Biochemist: A tyrosine on a helix, with aspartates and hydrophobic side chains nearby, marks this site on our target, a Fido domain-containing protein from a marine sediment metagenome.

The target sequence is: MTNKELVAESNKIEGILRSPTDEEISAFKNFLKLDEITIADLQTFVNVYQPGAKLRNKPGMNVSVGNHSPPLGGPRIEERLQILLDDCNCMADDYLPDIAYTTHMAYERLHPFMDGNGRSGRMLWHWMMGHAHIGRRLGFLHVFYYQTLSC

The starting minibinder is: HRFSEEERFESFARMLRQILDPLGAADGKDSPRAQRLFRELRAARSIDDLADVYRSIARAFFGIDLN

Predicted complex (target, then binder):
């Protein structure tokens, strides 16, 4: 799949049927080029796909995802996200597919932003699977996203 | 590369089982499509075989045709 097709599929999961913007495609391409992922990189990506959606780093920034209740907003959200990214970056030279899958599940259960967690979580998964040399062969993780949300 | 092809194969197979187990459970007792896909997973011998299983899961459970 092309970068444009992958972005379109990721948007479609969120019910966004319009064509991807040039900014969305560029953000996708730029994220895939990163050697390490920071919280700022995720926020930059989210700002393109869901402008105004902030990291849930303050008390009261609470969200729900179907029947799943992510951790309450506050400084522990940023702390847990940093731990997750440290683990991702530790394996950036070469990745294992099952670890990438469980990391994506952990990201989605954490739900670190007020919005845009689906698209940013799929972005992170695609980055990890690119380092496993499998990513583009599998298409997109959206078919398994409903499993993680339904648990 | 830190991981051998065998290590990546085994890891990919574990990922597919982690995906397929709950789909089979939700599909009901003795899910025919889940049992068929478990047989395909057990028969896989290469990364390409596992990629075929992944695409088959997407088609069987979500009606989606992956590359």
């Amino acid at each position: 799949m092309t970068n444009k097709e992958l972005v379109a599929e990721s948007n479609k999961i969120e019910g966004i049927l319009r064509s991807p913007t040039d900014e969305e495609i560029s953000a996708f391409k730029n994220f895939l080029k990163l050697d390490e992922i920071t919280i700022a990189d995720l926020q930059t990506f989210v700002n393109v796909y869901q402008p105004g959606a902030k990291l849930r780093n303050k008390p009261g920034m609470n969200v729900s995802v179907g029947n799943h209740s992510p951790p309450l907003g506050g400084p522990r959200i940023e702390e847990r996200l940093q731990i997750l990214l440290d683990d991702c970056n530790c394996m950036a030279d070469d990745y294992l597919p099952d670890i990438a899958y469980t990391t994506h599940m952990a990201y989605e259960r954490l739900h670190p932003f007020m919005d845009g967690n689906g698209r940013s979580g799929r972005m992170l998964w695609h980055w990890m699977m690119g380092h496993a040399h499998i990513g583009r062969r599998l298409g997109f993780l959206h078919v398994f996203y409903y499993q993680t949300l339904s648990c | 590369h830190r991981f051998s092809e065998e290590e990546r194969f085994e890891s990919f197979a574990r990922m597919l089982r982690q995906i397929l187990d709950p789909l089979g459970a939700a599909d009901g007792k003795d899910s025919p499509r889940a049992q068929r896909l478990f047989r395909e997973l057990r028969a896989a011998r290469s990364i390409d075989d596992l990629a075929d299983v992944y695409r088959s899961i997407a088609r069987a459970f979500f009606g989606i045709d992956l590359n």

Structural biologist: All the structures and outcomes here are computed, with no experimental test behind them. Substituted residues are always the binder's, and the residues they touch are the target's.

Biochemist: Take isoleucine in place of Arg14, which forms a salt bridge with Asp98, and leucine in place of Ile19, which touches Tyr101 and Phe144.

Structural biologist: Predicted binding is weaker. Ile14 meets Asp98 without pairing with its charge, a plausible cost, and Leu19 trades Tyr101 for Leu141.

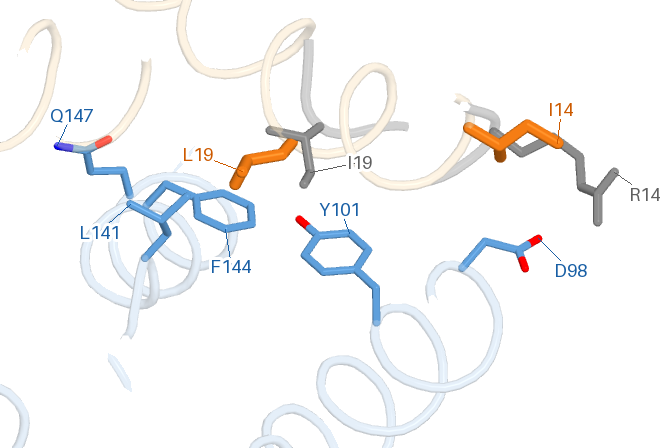
Positions 14 and 19 with old side chains in gray, the new isoleucine and leucine in orange, and target Asp98, Tyr101, Leu141 and Phe144 in blue. Throughout, dashed lines are the polar contacts of just the one model drawn; the text goes by what most predictions agree on, which may be fewer bonds.

Biochemist: What about methionine in place of Arg14, with phenylalanine in place of Arg2, which hydrogen-bonds to Cys90 and Asp94?

Structural biologist: That is expected to hurt badly. No reliable pose emerges, so blaming the lost Asp98 salt bridge is a guess.

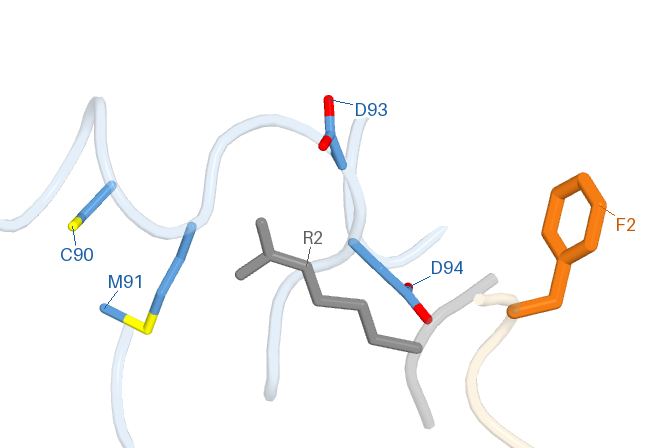
Phenylalanine in place of Arg2, laid onto the earlier pose, near target Cys90 and Asp94.

Biochemist: And methionine in place of Phe3, which lies against Asp94, Tyr95 and Leu96, plus tyrosine in place of Leu23, which touches Gln147?

Structural biologist: Predicted binding is far weaker. The binder's placement is too uncertain to show why.

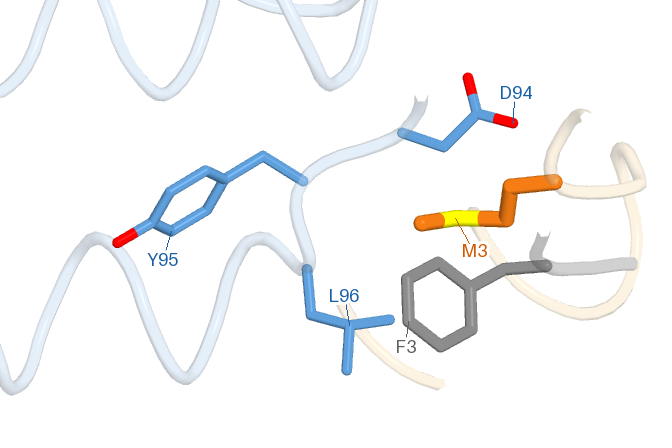
Methionine in place of Phe3, with target Asp94, Tyr95 and Leu96.

Biochemist: Consider aspartate in place of Phe3, leucine in place of Ile57, which contacts Phe144, and glutamine in place of Asn67, which grazes Arg137.

Structural biologist: This mutant is predicted to bind more weakly. Asp3 has no stable partner, Leu57 only brushes Leu141, and Gln67 reaches Met1. An acid may be unwelcome near the target's Asp94.

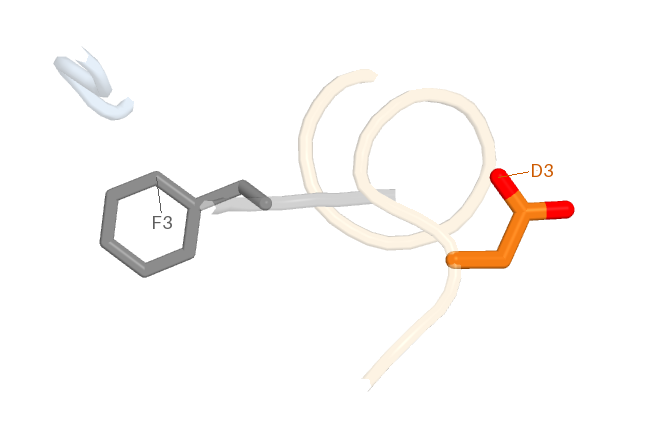
Aspartate in place of Phe3, with the old binder laid onto the new pose.

Biochemist: Binder Gln18 touches Tyr101, Asp48 pairs with Arg137, and Tyr54 contacts Leu138, Phe140 and Phe144. What of phenylalanine, serine and leucine in their respective places?

Structural biologist: Predicted binding falls sharply. There is no trustworthy pose, though giving up both a charge pair and a large ring could be costly.

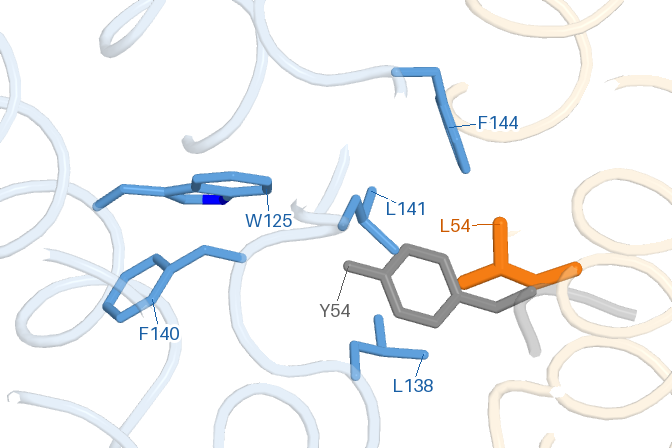
Leucine in place of Tyr54, with target Leu138, Phe140 and Phe144.

Biochemist: How about lysine in place of Arg2, beside Cys90 and Asp94, and arginine in place of Ile64, which rests on Val143?

Structural biologist: Predicted binding is stronger, making this the best design so far. Lys2 loses Cys90 but keeps its backbone hydrogen bond to Asp94. Arg64 gains a salt bridge with Glu9 and a hydrogen bond to the Phe140 backbone, which may help, though neither substitution appears alone.

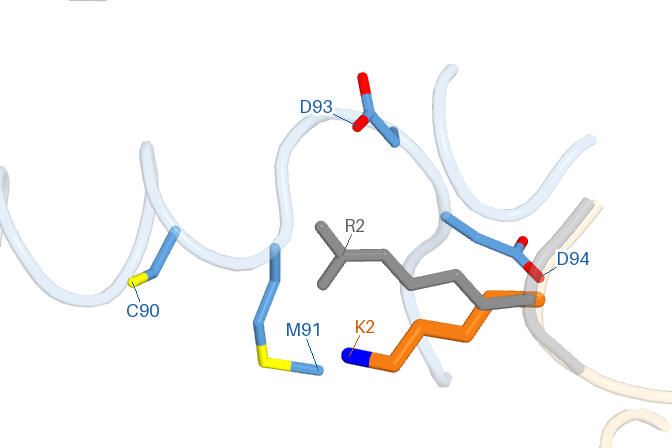
Lysine in place of Arg2, with target Cys90 and Asp94.

Biochemist: Building on that, take serine in place of Phe12, which nestles against Pro97, Ile134 and Leu138, and isoleucine in place of Phe62, which contacts His142 and Val143.

Structural biologist: The pair is expected to hurt greatly. Ser12 retains only Pro97, probably leaving a hydrophobic patch underfilled. Ile62 exchanges His142 for Phe144, and binder Arg64 loses its salt bridge.

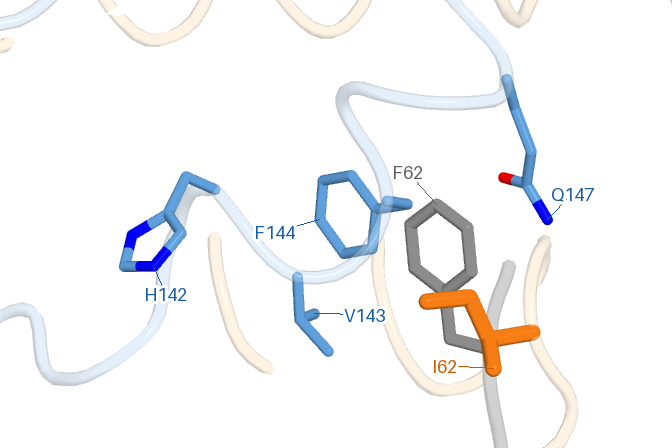
Isoleucine in place of Phe62, with target His142, Val143 and Phe144.

Biochemist: And arginine in place of Phe3, on the target's Asp94 loop, with aspartate in place of Arg64, the partner of Glu9?

Structural biologist: Binding is modelled as weaker. Arg3 keeps Asp94 and Leu96, but Asp64 merely skims Lys12. The reversed charge probably suits Glu9 poorly.

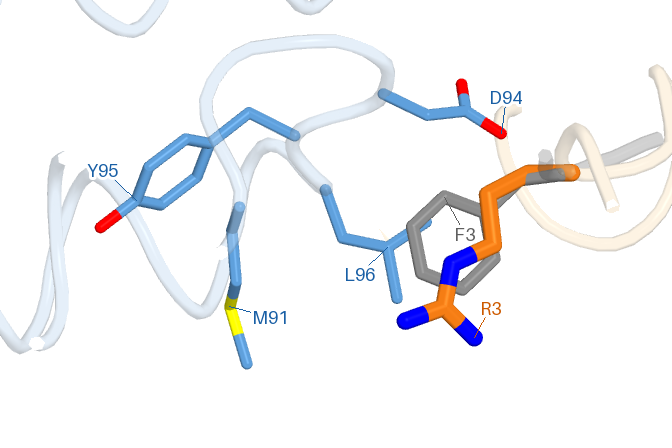
Arginine in place of Phe3, with target Asp94, Tyr95 and Leu96.

Biochemist: What about valine in place of Phe12, on that hydrophobic patch, and arginine in place of Ile47, which lightly touches Ile134 and Arg137?

Structural biologist: Predicted binding is much weaker. Arg47 finds no lasting contact, and Val12, like serine, reaches only Pro97. Position 12 seems to need bulk as well as hydrophobicity.

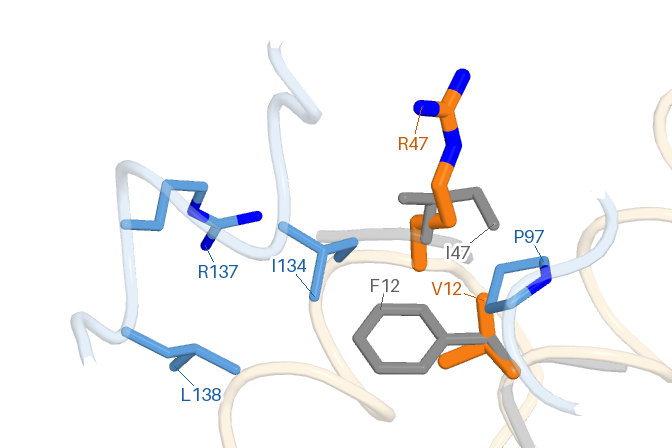
Valine in place of Phe12 and arginine in place of Ile47, with target Pro97, Ile134, Arg137 and Leu138.

Biochemist: Suppose we have isoleucine in place of Phe3, and glutamine in place of Met15, which sits among Pro97, Asp98, Tyr101 and Met129.

Structural biologist: A large loss of binding is predicted. The pose is unresolved, but a polar amide may fit methionine's largely nonpolar surroundings badly.

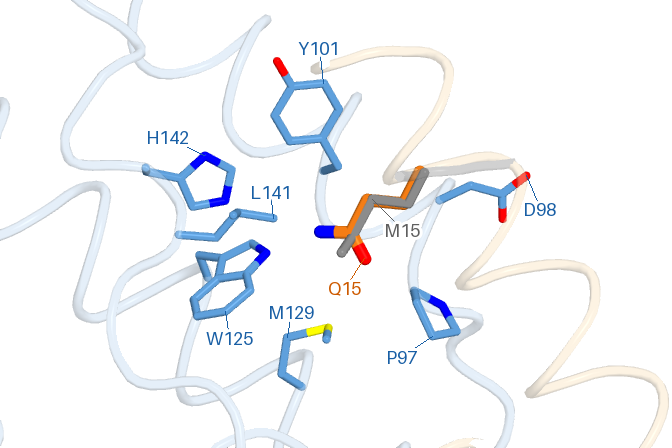
Glutamine in place of Met15, with target Pro97, Asp98, Tyr101 and Met129.

Biochemist: Binder Arg8 pairs with Asp94 and hydrogen-bonds to the backbones of Tyr95 and Ala132. What does glutamate in place of both Arg8 and Arg64 do?

Structural biologist: It is expected to hurt severely. Glu8 just grazes Ala132, and Glu64 holds nothing steadily. Both salt bridges to target acids are gone, which likely matters.

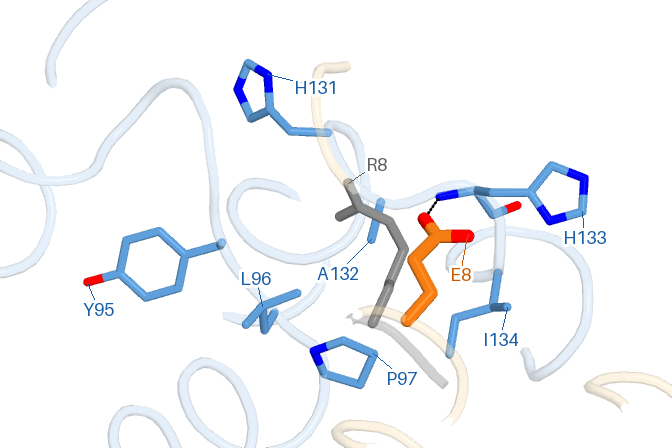
Glutamate in place of Arg8, with target Tyr95, Ala132 and His133.

Biochemist: And methionine in place of Gln18, against Tyr101, with threonine in place of Ala51, which scarcely reaches Leu138?

Structural biologist: Together they are expected to help, and this becomes the best design so far. Met18 spans Asp98, Tyr101 and Thr102, while Thr51 brushes Arg137 and Leu138. Broader packing by the flexible, nonpolar methionine may contribute.

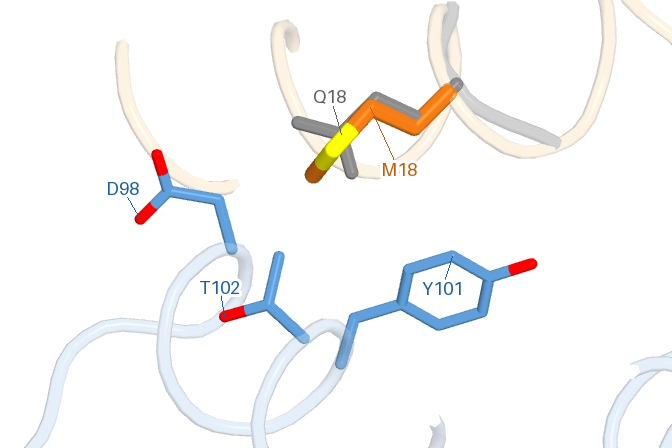
Methionine in place of Gln18, with target Asp98, Tyr101 and Thr102.

Biochemist: From there, take glutamate in place of Arg8, still paired with Asp94, and tyrosine in place of Leu66, which touches Gly139.

Structural biologist: Predicted binding weakens. Tyr66 adds Met1, but Glu8 only skims Leu96 and His133, and binder Phe3 loses its backbone hydrogen bond to Asp94. Arg8 may help hold the two loops together.

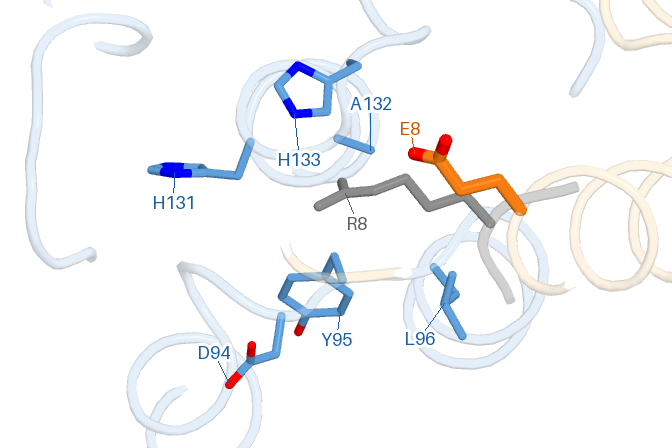
Glutamate in place of Arg8, with target Asp94, Leu96 and His133.

Biochemist: What of leucine in place of Phe3, on the Asp94 loop, and tyrosine in place of Phe62, now against Leu141, His142 and Val143?

Structural biologist: That is expected to hurt. Leu3 loses Tyr95 and Tyr62 loses Leu141, but these modest shifts don't settle the cause.

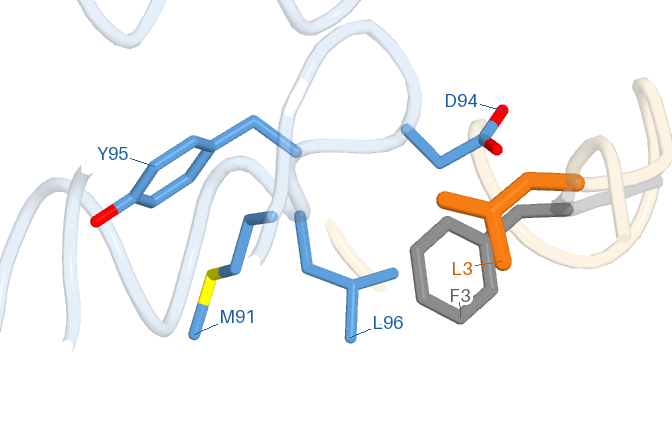
Leucine in place of Phe3, with target Asp94, Tyr95 and Leu96.

Biochemist: And leucine in place of Arg8 with glutamine in place of Asp48, the partners of Asp94 and Arg137?

Structural biologist: Predicted binding is far weaker. Leu8 makes only glancing contacts, Gln48 keeps a hydrogen bond to Arg137, and binder Phe3 again loses its backbone bond. Neutral side chains apparently cannot make up for the two charge pairs.

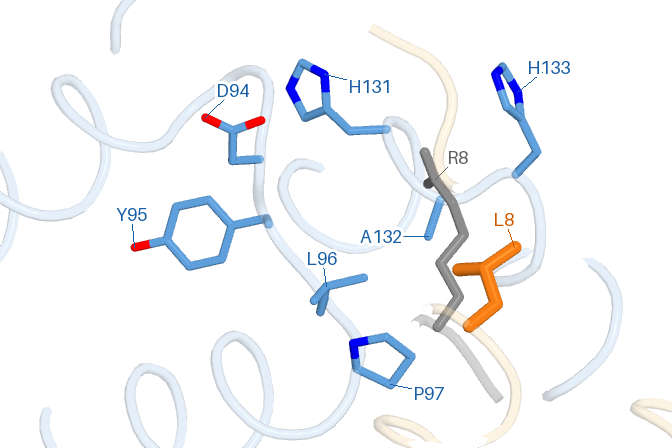
Leucine in place of Arg8, with target Asp94, Leu96, Pro97 and Ala132.

Biochemist: Consider arginine in place of Lys2, at Asp94; leucine in place of Met18, around Tyr101; and threonine in place of Tyr54, which contacts Leu138, Gly139, Leu141 and Phe144.

Structural biologist: The mutant is predicted to bind much more weakly. Arg2 hardly reaches Asp94, Leu18 keeps only Tyr101, and Thr54 loses Phe144 and the hydrogen bond to the Gly139 backbone. Shorter side chains at 18 and 54 probably lack the reach.

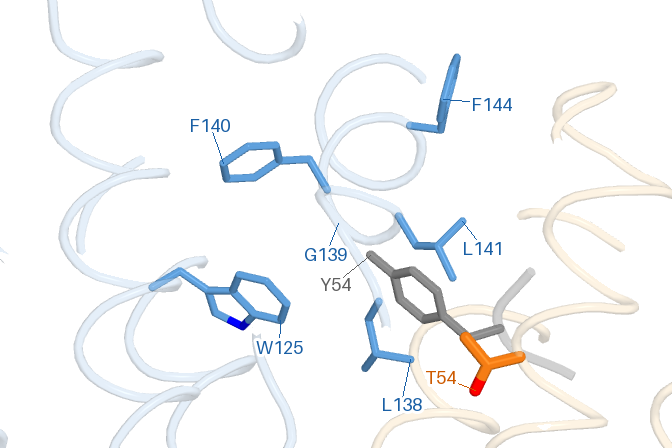
Threonine in place of Tyr54, with target Leu138, Gly139, Leu141 and Phe144.

Biochemist: How about phenylalanine in place of Lys2 and tyrosine in place of Phe3, both on the Asp94 loop, plus glycine in place of Ala58, which grazes Leu141?

Structural biologist: Predicted binding is stronger, and all three are kept. Phe2 and Tyr3 retain the backbone hydrogen bonds to Asp94, and Tyr3 keeps Leu96 but not Tyr95. Gly58 still grazes Leu141, and binder Arg8 gains His133. These contacts don't clearly explain the improvement.

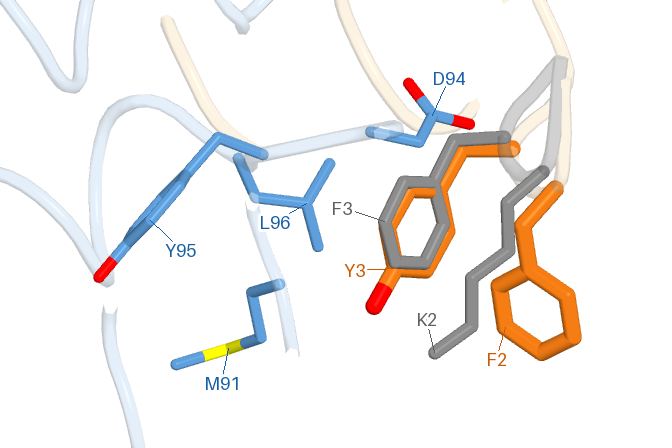
Phenylalanine in place of Lys2 and tyrosine in place of Phe3, with target Asp94, Tyr95 and Leu96.

Biochemist: Which design comes out best overall?

Structural biologist: That one, with far stronger predicted binding than the start and a confidently modelled interface. Its sequence is: HFYSEEERFESFARMLRMILDPLGAADGKDSPRAQRLFRELRAARSIDDLTDVYRSIGRAFFGRDLN

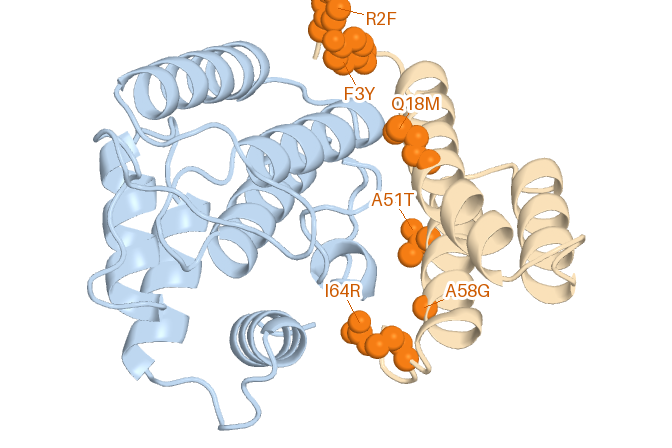
The final complex, with the target pale blue, the binder pale orange, and side chains that differ from the start as orange spheres.

Biochemist: So what does this target want from a binder?

Structural biologist: The substitutions come in groups, so each preference is an inference. The predictions favor arginines at binder positions 8, 14 and 64, facing target Asp94, Asp98 and Glu9, and aspartate at 48, whose partner ends up being Arg136.

For packing, they favor a bulky phenylalanine at 12 against Pro97, Ile134 and Leu138, and methionines at 15 and 18 around Tyr101. They also favor tyrosine at 54, which both packs and hydrogen-bonds to the target backbone, and phenylalanine at 62 against Leu141 and His142.

Positions 2 and 3 hold Asp94 through their backbone; 2 accepts varied side chains, while 3 fares best with an aromatic ring. The predictions argue against acids at 3, 8 or 64, removing the salt bridges, a polar residue at 15, and shrinking 12 or 54.